# Engineering an antibody interface with a Caulobacter transcriptional regulator

The starting design is an antibody Fv set against a largely helical surface of its target, a transcriptional regulator from an unclassified Caulobacter.

Target sequence: MPRRDDPGFDDDIVRFVVSDLRTVWALELLLLMKGAPDRVWTDVALTAELRANLGMVGEILKRLQTLGLAVCDGEGWAYRAANAELDALCARTEGAYRQKPFAMISLIGRGHDALRDLADAFRLKGKEP

Starting design: VH: EVQLVESGGGLVQPGGSLRLSCAASGFTISSSYIHWVRQAPGKGLEWVAYINPRYGFKSYADSVKGRFTISADTSKNTAYLQMNSLRAEDTAVYYCARGYVDLDDGYNAYIDYWGQGTLVTVSS VL: DIQMTQSPSSLSASVGDRVTITCRASQSIGNYLAWYQQKPGKAPKLLIYSASNLQSGVPSRFSGSRSGTDFTLTISSLQPEDFATYYCQQLLDMESGTFGQGTKVEIK

Folding the sequences together gives this model.
Amino acid sequence: MPRRDDPGFDDDIVRFVVSDLRTVWALELLLLMKGAPDRVWTDVALTAELRANLGMVGEILKRLQTLGLAVCDGEGWAYRAANAELDALCARTEGAYRQKPFAMISLIGRGHDALRDLADAFRLKGKEP
Amino acid sequence: EVQLVESGGGLVQPGGSLRLSCAASGFTISSSYIHWVRQAPGKGLEWVAYINPRYGFKSYADSVKGRFTISADTSKNTAYLQMNSLRAEDTAVYYCARGYVDLDDGYNAYIDYWGQGTLVTVSS
Amino acid sequence: DIQMTQSPSSLSASVGDRVTITCRASQSIGNYLAWYQQKPGKAPKLLIYSASNLQSGVPSRFSGSRSGTDFTLTISSLQPEDFATYYCQQLLDMESGTFGQGTKVEIK
């Protein structure tokens, strides 16, 4: 769905980064692993490479696994797309991010705020389940 | 205070190579995008390349693709521009600059700090 | 490819004048536009980001606006220190032409 100041990303890329990945951290973790496809990473090594925190990296890795983008083999993680279409989507997303990095960061951040605003509205309306 | 200091410019013959450095202080380059922008004598500004030092993402203007390589050493808080196969049209002052995302204004990005520039002259 | 057409290429004005500089993008770039000031022998300095937001420390006489693909930098009351060249930059697509050609402002 185009937004004000539409950066021209394909609709499937917008949906992927806003709804599935949700954060710039998740996009960057995905692309770090995709860029080293034969490497198996510990969560500690990924945390150090991203200068992130271990809890956040662990949550992102589980999300990527659920999305069919990462696998855990014993004590290590690697990029593995569940099918060719998903792999191609990741490659096209990588290209879009490299070409328009500021627009991608802004898109994800605005989408994240919209999702957060909805969650806050539900929490305020429901006020402690 | 945010500072960017370029170095490594000089005179070089066509076909030669130079390596420019961009030493950053007052911020960590791994949290930013670093750009190179050049300005030929008496001419306007031309974007050359960027790097996201955290992920190693790089992009280049068509005019320099295949000849220039941007890199970063986060342990030294320094970005580099390796320039190979230099041509007379590469003669310019080369600036490095910080790319920043302003989360307070709805996450729009912008280039906010520039170095002083270093001159590269490509001449026979 | 995105092309930025900046006008005028130069202008002369008196202290106190209202000065308007424009950039036109060849296609929609949203608000992904910045304005810079460059004085002779100096690096560029950011004035306006996101088309209309004033950078910290920049005098309030500077302002930016957008109408479609047309962007305007305005100096409401020109001061002697505003003698400089001004550039716009699109920040949507870094691999396209990003900068306008520049506008040299001369003070009479």

Every structure and binding effect here is computed, not observed. Residues are numbered sequentially along each chain, not by an antibody scheme.

Heavy-chain Tyr33, His35 and Ala109 and light-chain Leu91 gather around target Phe102. To one side, heavy-chain Arg54, Tyr55 and Phe57 of CDR-H2 cover target Glu28, Leu31 and Tyr97. CDR-H3 reaches target Ile105 and Ser106, while CDR-L3 follows target Gln99 through Pro101. Each mutant is compared with the baseline, the best design so far.

## CDR-H3 and the surface around target Glu28

The first mutant changes heavy-chain serine 59 to lysine, glycine 106 to arginine and tyrosine 107 to phenylalanine. The serine grazes target Arg98, and the glycine target Ser106 and Arg110. The tyrosine lies along target Gly109 and Arg110 and hydrogen-bonds to target Ser106 and Asp113.

This variant should bind far less tightly than the baseline. No reliable pose emerges. Losing the tyrosine hydroxyl or placing positive charges near target arginines could be responsible, but the effects cannot be separated.

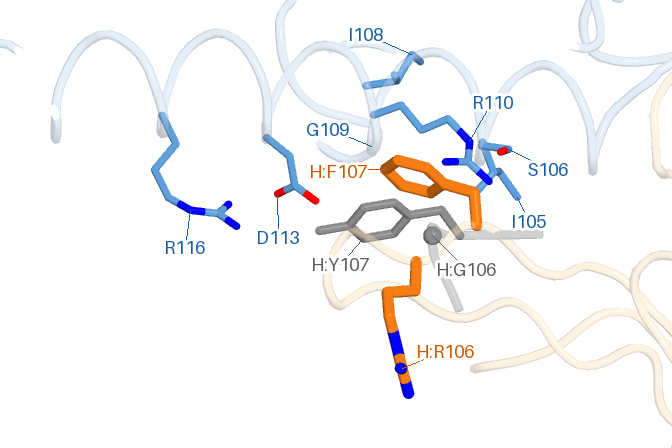
Heavy-chain tyrosine 107 to phenylalanine and glycine 106 to arginine are overlaid on the earlier pose near target Ser106, Arg110 and Asp113, with old side chains gray, new ones orange and target residues blue. Only one of the repeated predictions is pictured each time, with dashes for its possible hydrogen bonds; some don't hold up in repeat predictions, and the text doesn't count them.

The next mutant changes heavy-chain tyrosine 55 to leucine. The tyrosine hydrogen-bonds to target Glu28 and touches target Leu50. Relative to the baseline, this substitution is predicted to bind far better, and it is carried forward. Leucine nestles against target Glu28, Leu31, Leu32 and Tyr97, while heavy-chain Asp104 gains a hydrogen bond to target Trp25. This largely nonpolar patch seems to suit a compact aliphatic group better than a ring.

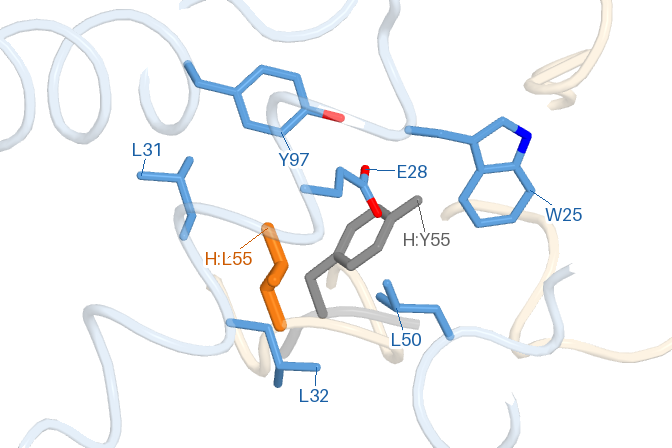
Heavy-chain tyrosine 55 to leucine is shown with target Glu28, Leu31, Leu32 and Tyr97.

Changing heavy-chain leucine 103 to isoleucine reshapes a side chain resting on target Val24 and Trp25. If so altered, the antibody is expected to bind less strongly, so leucine stays. Isoleucine touches the same residues, leaving the loss unexplained.

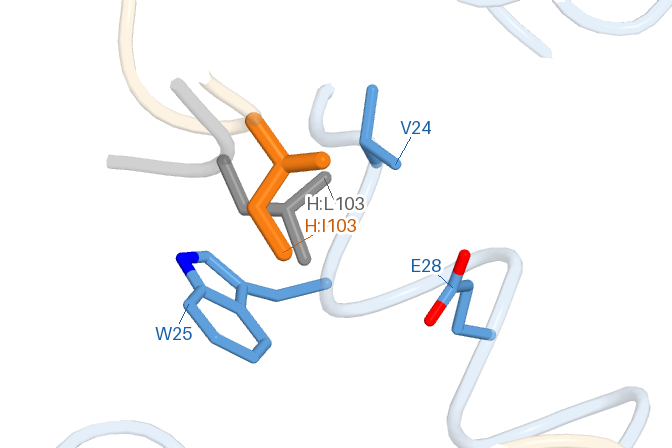
Heavy-chain leucine 103 to isoleucine is shown beside target Val24 and Trp25.

Another mutant changes heavy-chain arginine 54 to glycine. The arginine lies against target Glu28 and forms a salt bridge with it. This variant should bind far less tightly than the baseline. Glycine only brushes target Leu32, the pose shifts, and heavy-chain Tyr33 loses its hydrogen bond to target Tyr97. The charge pair probably helps position CDR-H2, and glycine may also loosen the loop.

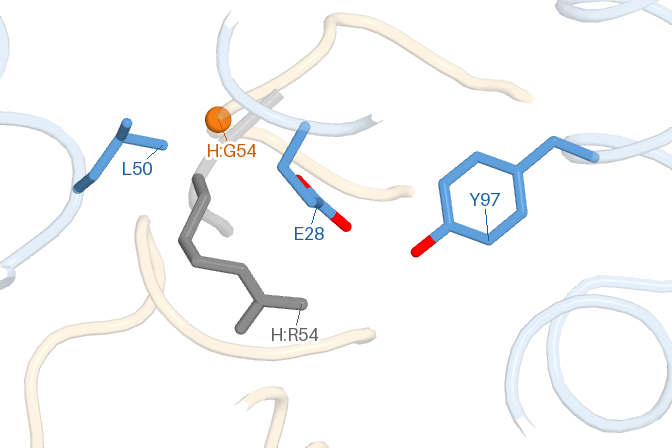
Heavy-chain arginine 54 to glycine is shown with target Glu28, Leu50 and Tyr97.

## Target Phe102 and the neighboring patches

Changing heavy-chain glycine 99 to asparagine adds a side chain at a CDR-H3 position with no lasting target contact. Relative to the baseline, the mutant is predicted to bind better, and it becomes the new baseline. Asparagine meets target Phe102, as heavy-chain Val101 and light-chain Tyr32 now do. Fuller enclosure of that ring apparently outweighs contacts lost by heavy-chain Tyr33 and Tyr50.

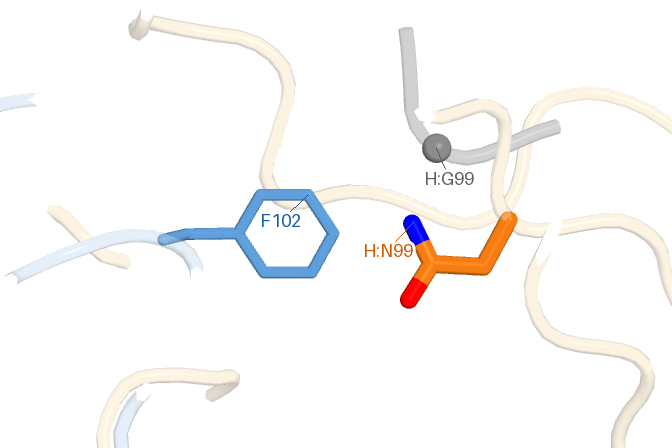
Heavy-chain glycine 99 to asparagine is shown beside target Phe102.

In CDR-H2, changing heavy-chain phenylalanine 57 to serine removes a ring lying across target Glu94, Tyr97 and Arg98. With this substitution, the antibody is expected to bind about as strongly, and the baseline stands. Serine makes no persistent contact, but heavy-chain Tyr33 regains its hold on target Tyr97 and Ile105, which may compensate.

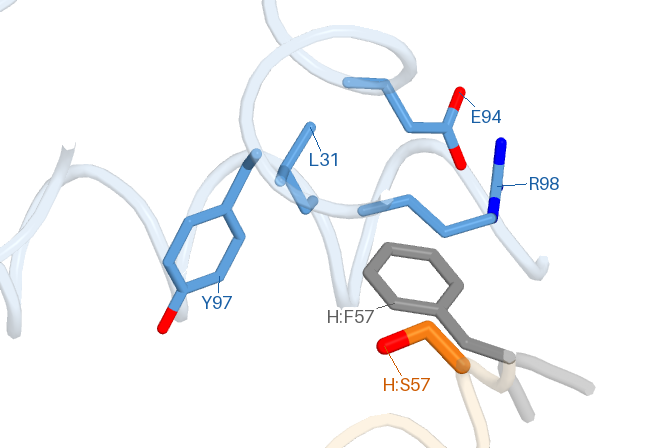
Heavy-chain phenylalanine 57 to serine is shown with target Glu94, Tyr97 and Arg98.

Next comes heavy-chain leucine 103 to valine, where leucine now touches target Val24, Trp25 and Glu28. This variant should bind about as well as the baseline and is not adopted. Valine keeps the contacts with target Val24 and Trp25, which seem sufficient. Because valine and isoleucine both branch at the beta carbon, branching alone cannot explain the isoleucine result.

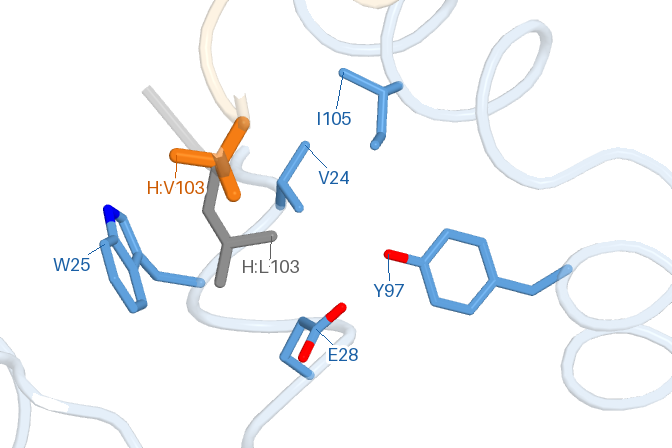
Heavy-chain leucine 103 to valine is shown with target Val24, Trp25 and Glu28.

A combined mutant changes heavy-chain leucine 55 to isoleucine, phenylalanine 57 to leucine and alanine 109 to asparagine. The outgoing leucine touches target Leu31, Leu32 and Tyr97; the phenylalanine, target Glu94, Tyr97 and Arg98; and the alanine, target Phe102.

Relative to the baseline, the combination is predicted to bind better, and all three substitutions are kept. Heavy-chain Ile55 meets target Glu28, Leu31 and Leu32, while the other two positions retain their partners. Heavy-chain Asn52 gains a hydrogen bond to target Glu28, and heavy-chain Ser59 settles against target Arg98. CDR-H2 may be better seated, although no single substitution can take the credit.

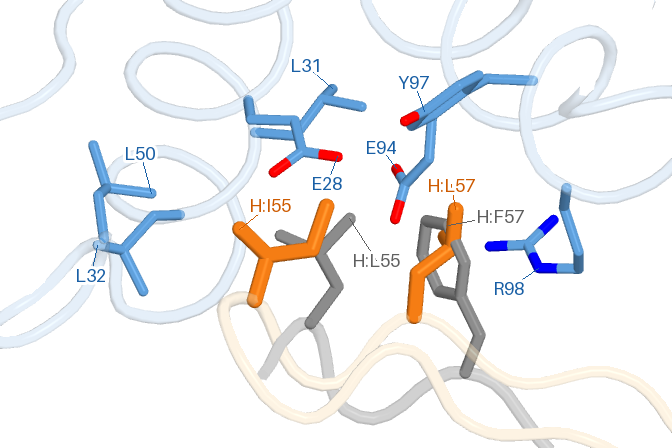
Heavy-chain leucine 55 to isoleucine and phenylalanine 57 to leucine are shown with target Leu31, Leu32, Tyr97 and Arg98.

## The light-chain edge and target Ser106

Another mutant joins heavy-chain lysine 58 to threonine with light-chain tyrosine 32 to phenylalanine and leucine 92 to tyrosine. The lysine's backbone hydrogen-bonds to target Arg98. The original tyrosine touches target Phe102 and Ala103 and hydrogen-bonds to target Ser106 and the Phe102 backbone, while the leucine touches target Lys100.

So altered, the antibody is expected to bind about as strongly, leaving the baseline unchanged. Threonine preserves the backbone bond. Light-chain Phe32 loses its hydrogen bonds, but light-chain Tyr92 forms one with target Lys100, perhaps an even trade.

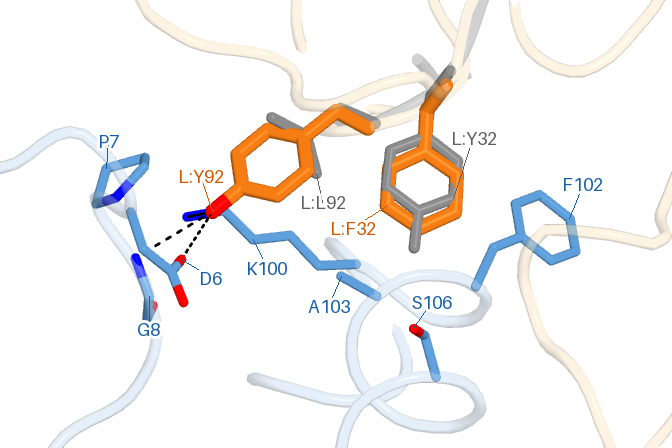
Light-chain leucine 92 to tyrosine and tyrosine 32 to phenylalanine are shown with target Lys100, Phe102 and Ala103.

Changing heavy-chain glycine 106 to threonine affects a residue whose backbone hydrogen-bonds to target Ser106. This variant should bind about as well as the baseline, which stays. Threonine has no lasting target contact, but heavy-chain Val101 and Leu103 reach target Ile105, possibly offsetting the loss.

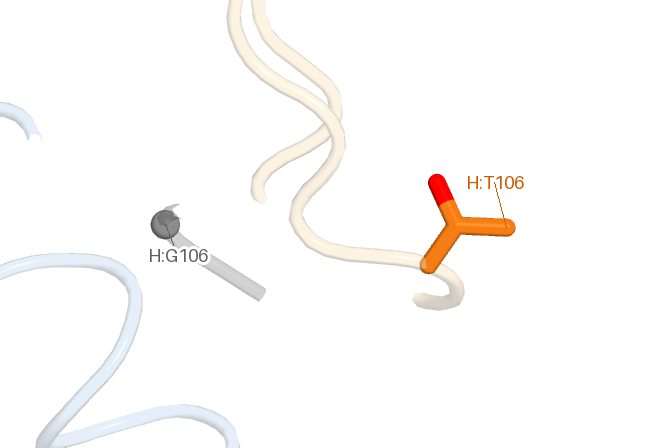
Heavy-chain glycine 106 to threonine is shown with the old binder overlaid on the new pose and no target residue near enough to draw.

Light-chain tyrosine 32 to phenylalanine now appears alone, removing the hydroxyl near target Phe102 and Ser106. Relative to the baseline, predicted binding is about the same, and tyrosine stays. The hydrogen bonds disappear while the ring still covers target Phe102 and Ala103. Those bonds probably add little, as often happens when water can take their place.

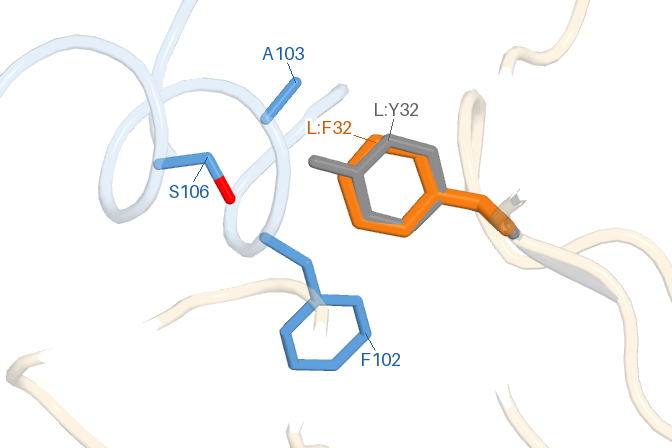
Light-chain tyrosine 32 to phenylalanine is shown with target Phe102, Ala103 and Ser106.

Changing heavy-chain glycine 106 to tryptophan puts a large ring on the residue bonded to target Ser106. With this substitution, the antibody is expected to bind about as strongly, so glycine remains. Tryptophan spreads over target Ile105, Ser106, Gly109 and Arg110 and hydrogen-bonds to target Asp113 and the Gly109 backbone. However, heavy-chain Tyr33 and Val101 leave target Phe102, which may cancel the gain.

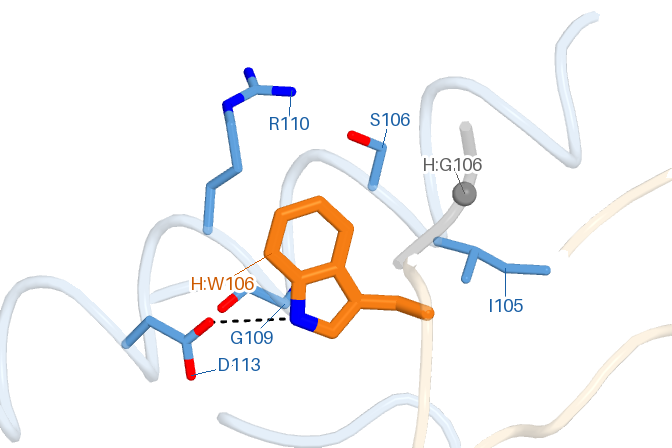
Heavy-chain glycine 106 to tryptophan is shown near target Ser106, Gly109 and Asp113, with the old binder overlaid on the new pose.

## CDR-H2 and the surrounding loops

The next mutant changes heavy-chain isoleucine 55 to phenylalanine, where isoleucine meets target Glu28, Leu31 and Leu32. This variant should bind far less tightly than the baseline. The ring misses target Leu32 and the pose shifts. Although the new residue's backbone bonds to target Arg98, heavy-chain Tyr50 and Lys58 lose their bonds to that residue, and heavy-chain Asn52 loses its bond to target Glu28. As with tyrosine, an aromatic ring appears to fit poorly.

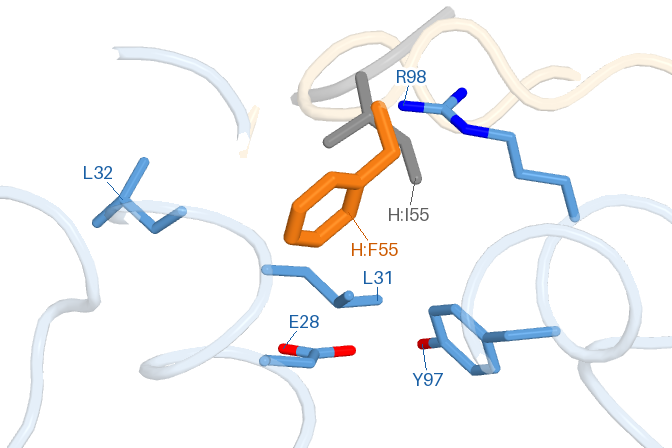
Heavy-chain isoleucine 55 to phenylalanine is shown near target Glu28, Leu31 and Leu32, with the old binder overlaid on the new pose.

Another combination changes heavy-chain isoleucine 55 to leucine, leucine 57 to arginine and leucine 103 to aspartate. The old residues cover the patches around target Leu31, Arg98 and Trp25, respectively. Relative to the baseline, this mutant is predicted to bind far worse, and no dependable pose is found. Since leucine served well at heavy-chain position 55 earlier, the new charges at packing positions are the likelier cause, though neither is tested alone.

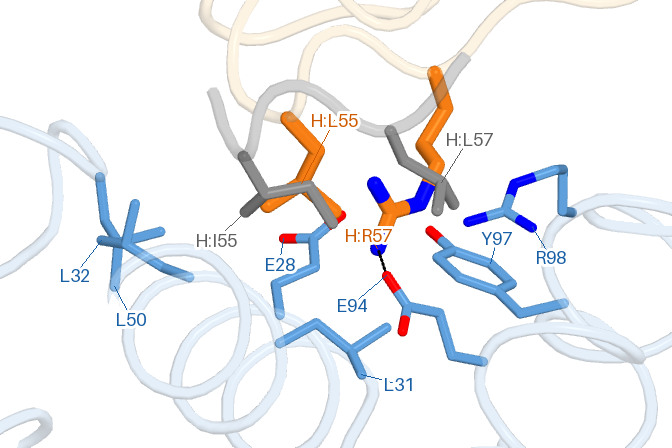
Heavy-chain isoleucine 55 to leucine and leucine 57 to arginine are shown with target Leu31, Glu94, Tyr97 and Arg98.

A further mutant changes heavy-chain tyrosine 33 to methionine, heavy-chain valine 101 to leucine and light-chain leucine 92 to aspartate. The tyrosine hydrogen-bonds to target Tyr97 and touches target Pro101 and Phe102. The valine also meets target Phe102, and the light-chain leucine meets target Lys100.

So altered, the antibody is expected to bind about as strongly, and the baseline holds. Methionine merely grazes target Pro101, the new leucine contacts target Ile105, and aspartate forms a salt bridge with target Lys100. These new contacts may balance thinner packing around target Phe102.

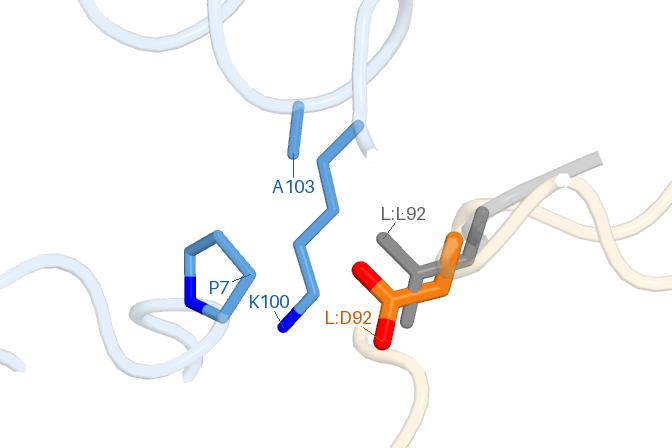
Light-chain leucine 92 to aspartate is shown with target Pro7, Lys100 and Ala103.

## The whole interface

The best design carries four heavy-chain substitutions: tyrosine 55 to isoleucine, phenylalanine 57 to leucine, glycine 99 to asparagine and alanine 109 to asparagine. Its interface is modelled with confidence, and it is predicted to bind far better than the starting design.

Final design: VH: EVQLVESGGGLVQPGGSLRLSCAASGFTISSSYIHWVRQAPGKGLEWVAYINPRIGLKSYADSVKGRFTISADTSKNTAYLQMNSLRAEDTAVYYCARNYVDLDDGYNNYIDYWGQGTLVTVSS VL: DIQMTQSPSSLSASVGDRVTITCRASQSIGNYLAWYQQKPGKAPKLLIYSASNLQSGVPSRFSGSRSGTDFTLTISSLQPEDFATYYCQQLLDMESGTFGQGTKVEIK

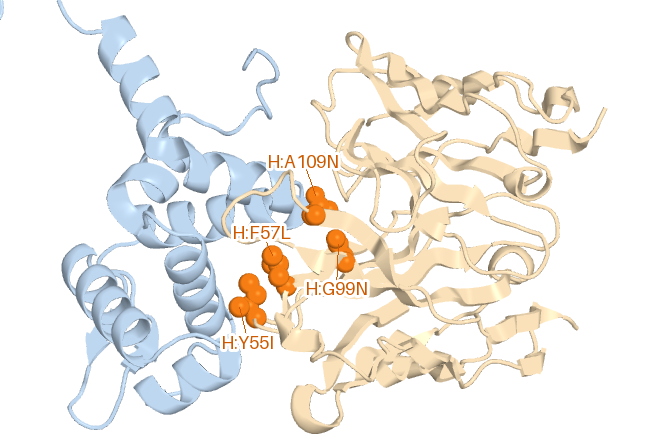
The final complex shows the target in pale blue and the binder in pale orange, with substituted side chains as orange spheres.

The predictions favor a binder that holds two regions. Near target Glu28, they favor arginine at heavy-chain position 54 for the salt bridge, and leucine or isoleucine at heavy-chain position 55 against target Leu31 and Leu32. Around target Phe102, they favor close enclosure, with asparagine at heavy-chain position 99 joining heavy-chain Tyr33, Val101 and Asn109 and light-chain Tyr32 and Leu91.

Elsewhere there is latitude. Heavy-chain position 103 accepts leucine or valine, heavy-chain position 57 needs no ring, heavy-chain position 106 tolerates threonine or tryptophan, and light-chain position 32 needs no hydroxyl. On the heavy chain, the predictions discourage glycine at 54, aromatic rings at 55 and isoleucine at 103. Less certainly, they also discourage new charges at heavy-chain packing positions 57 and 103 and positive charges beside the target's arginines.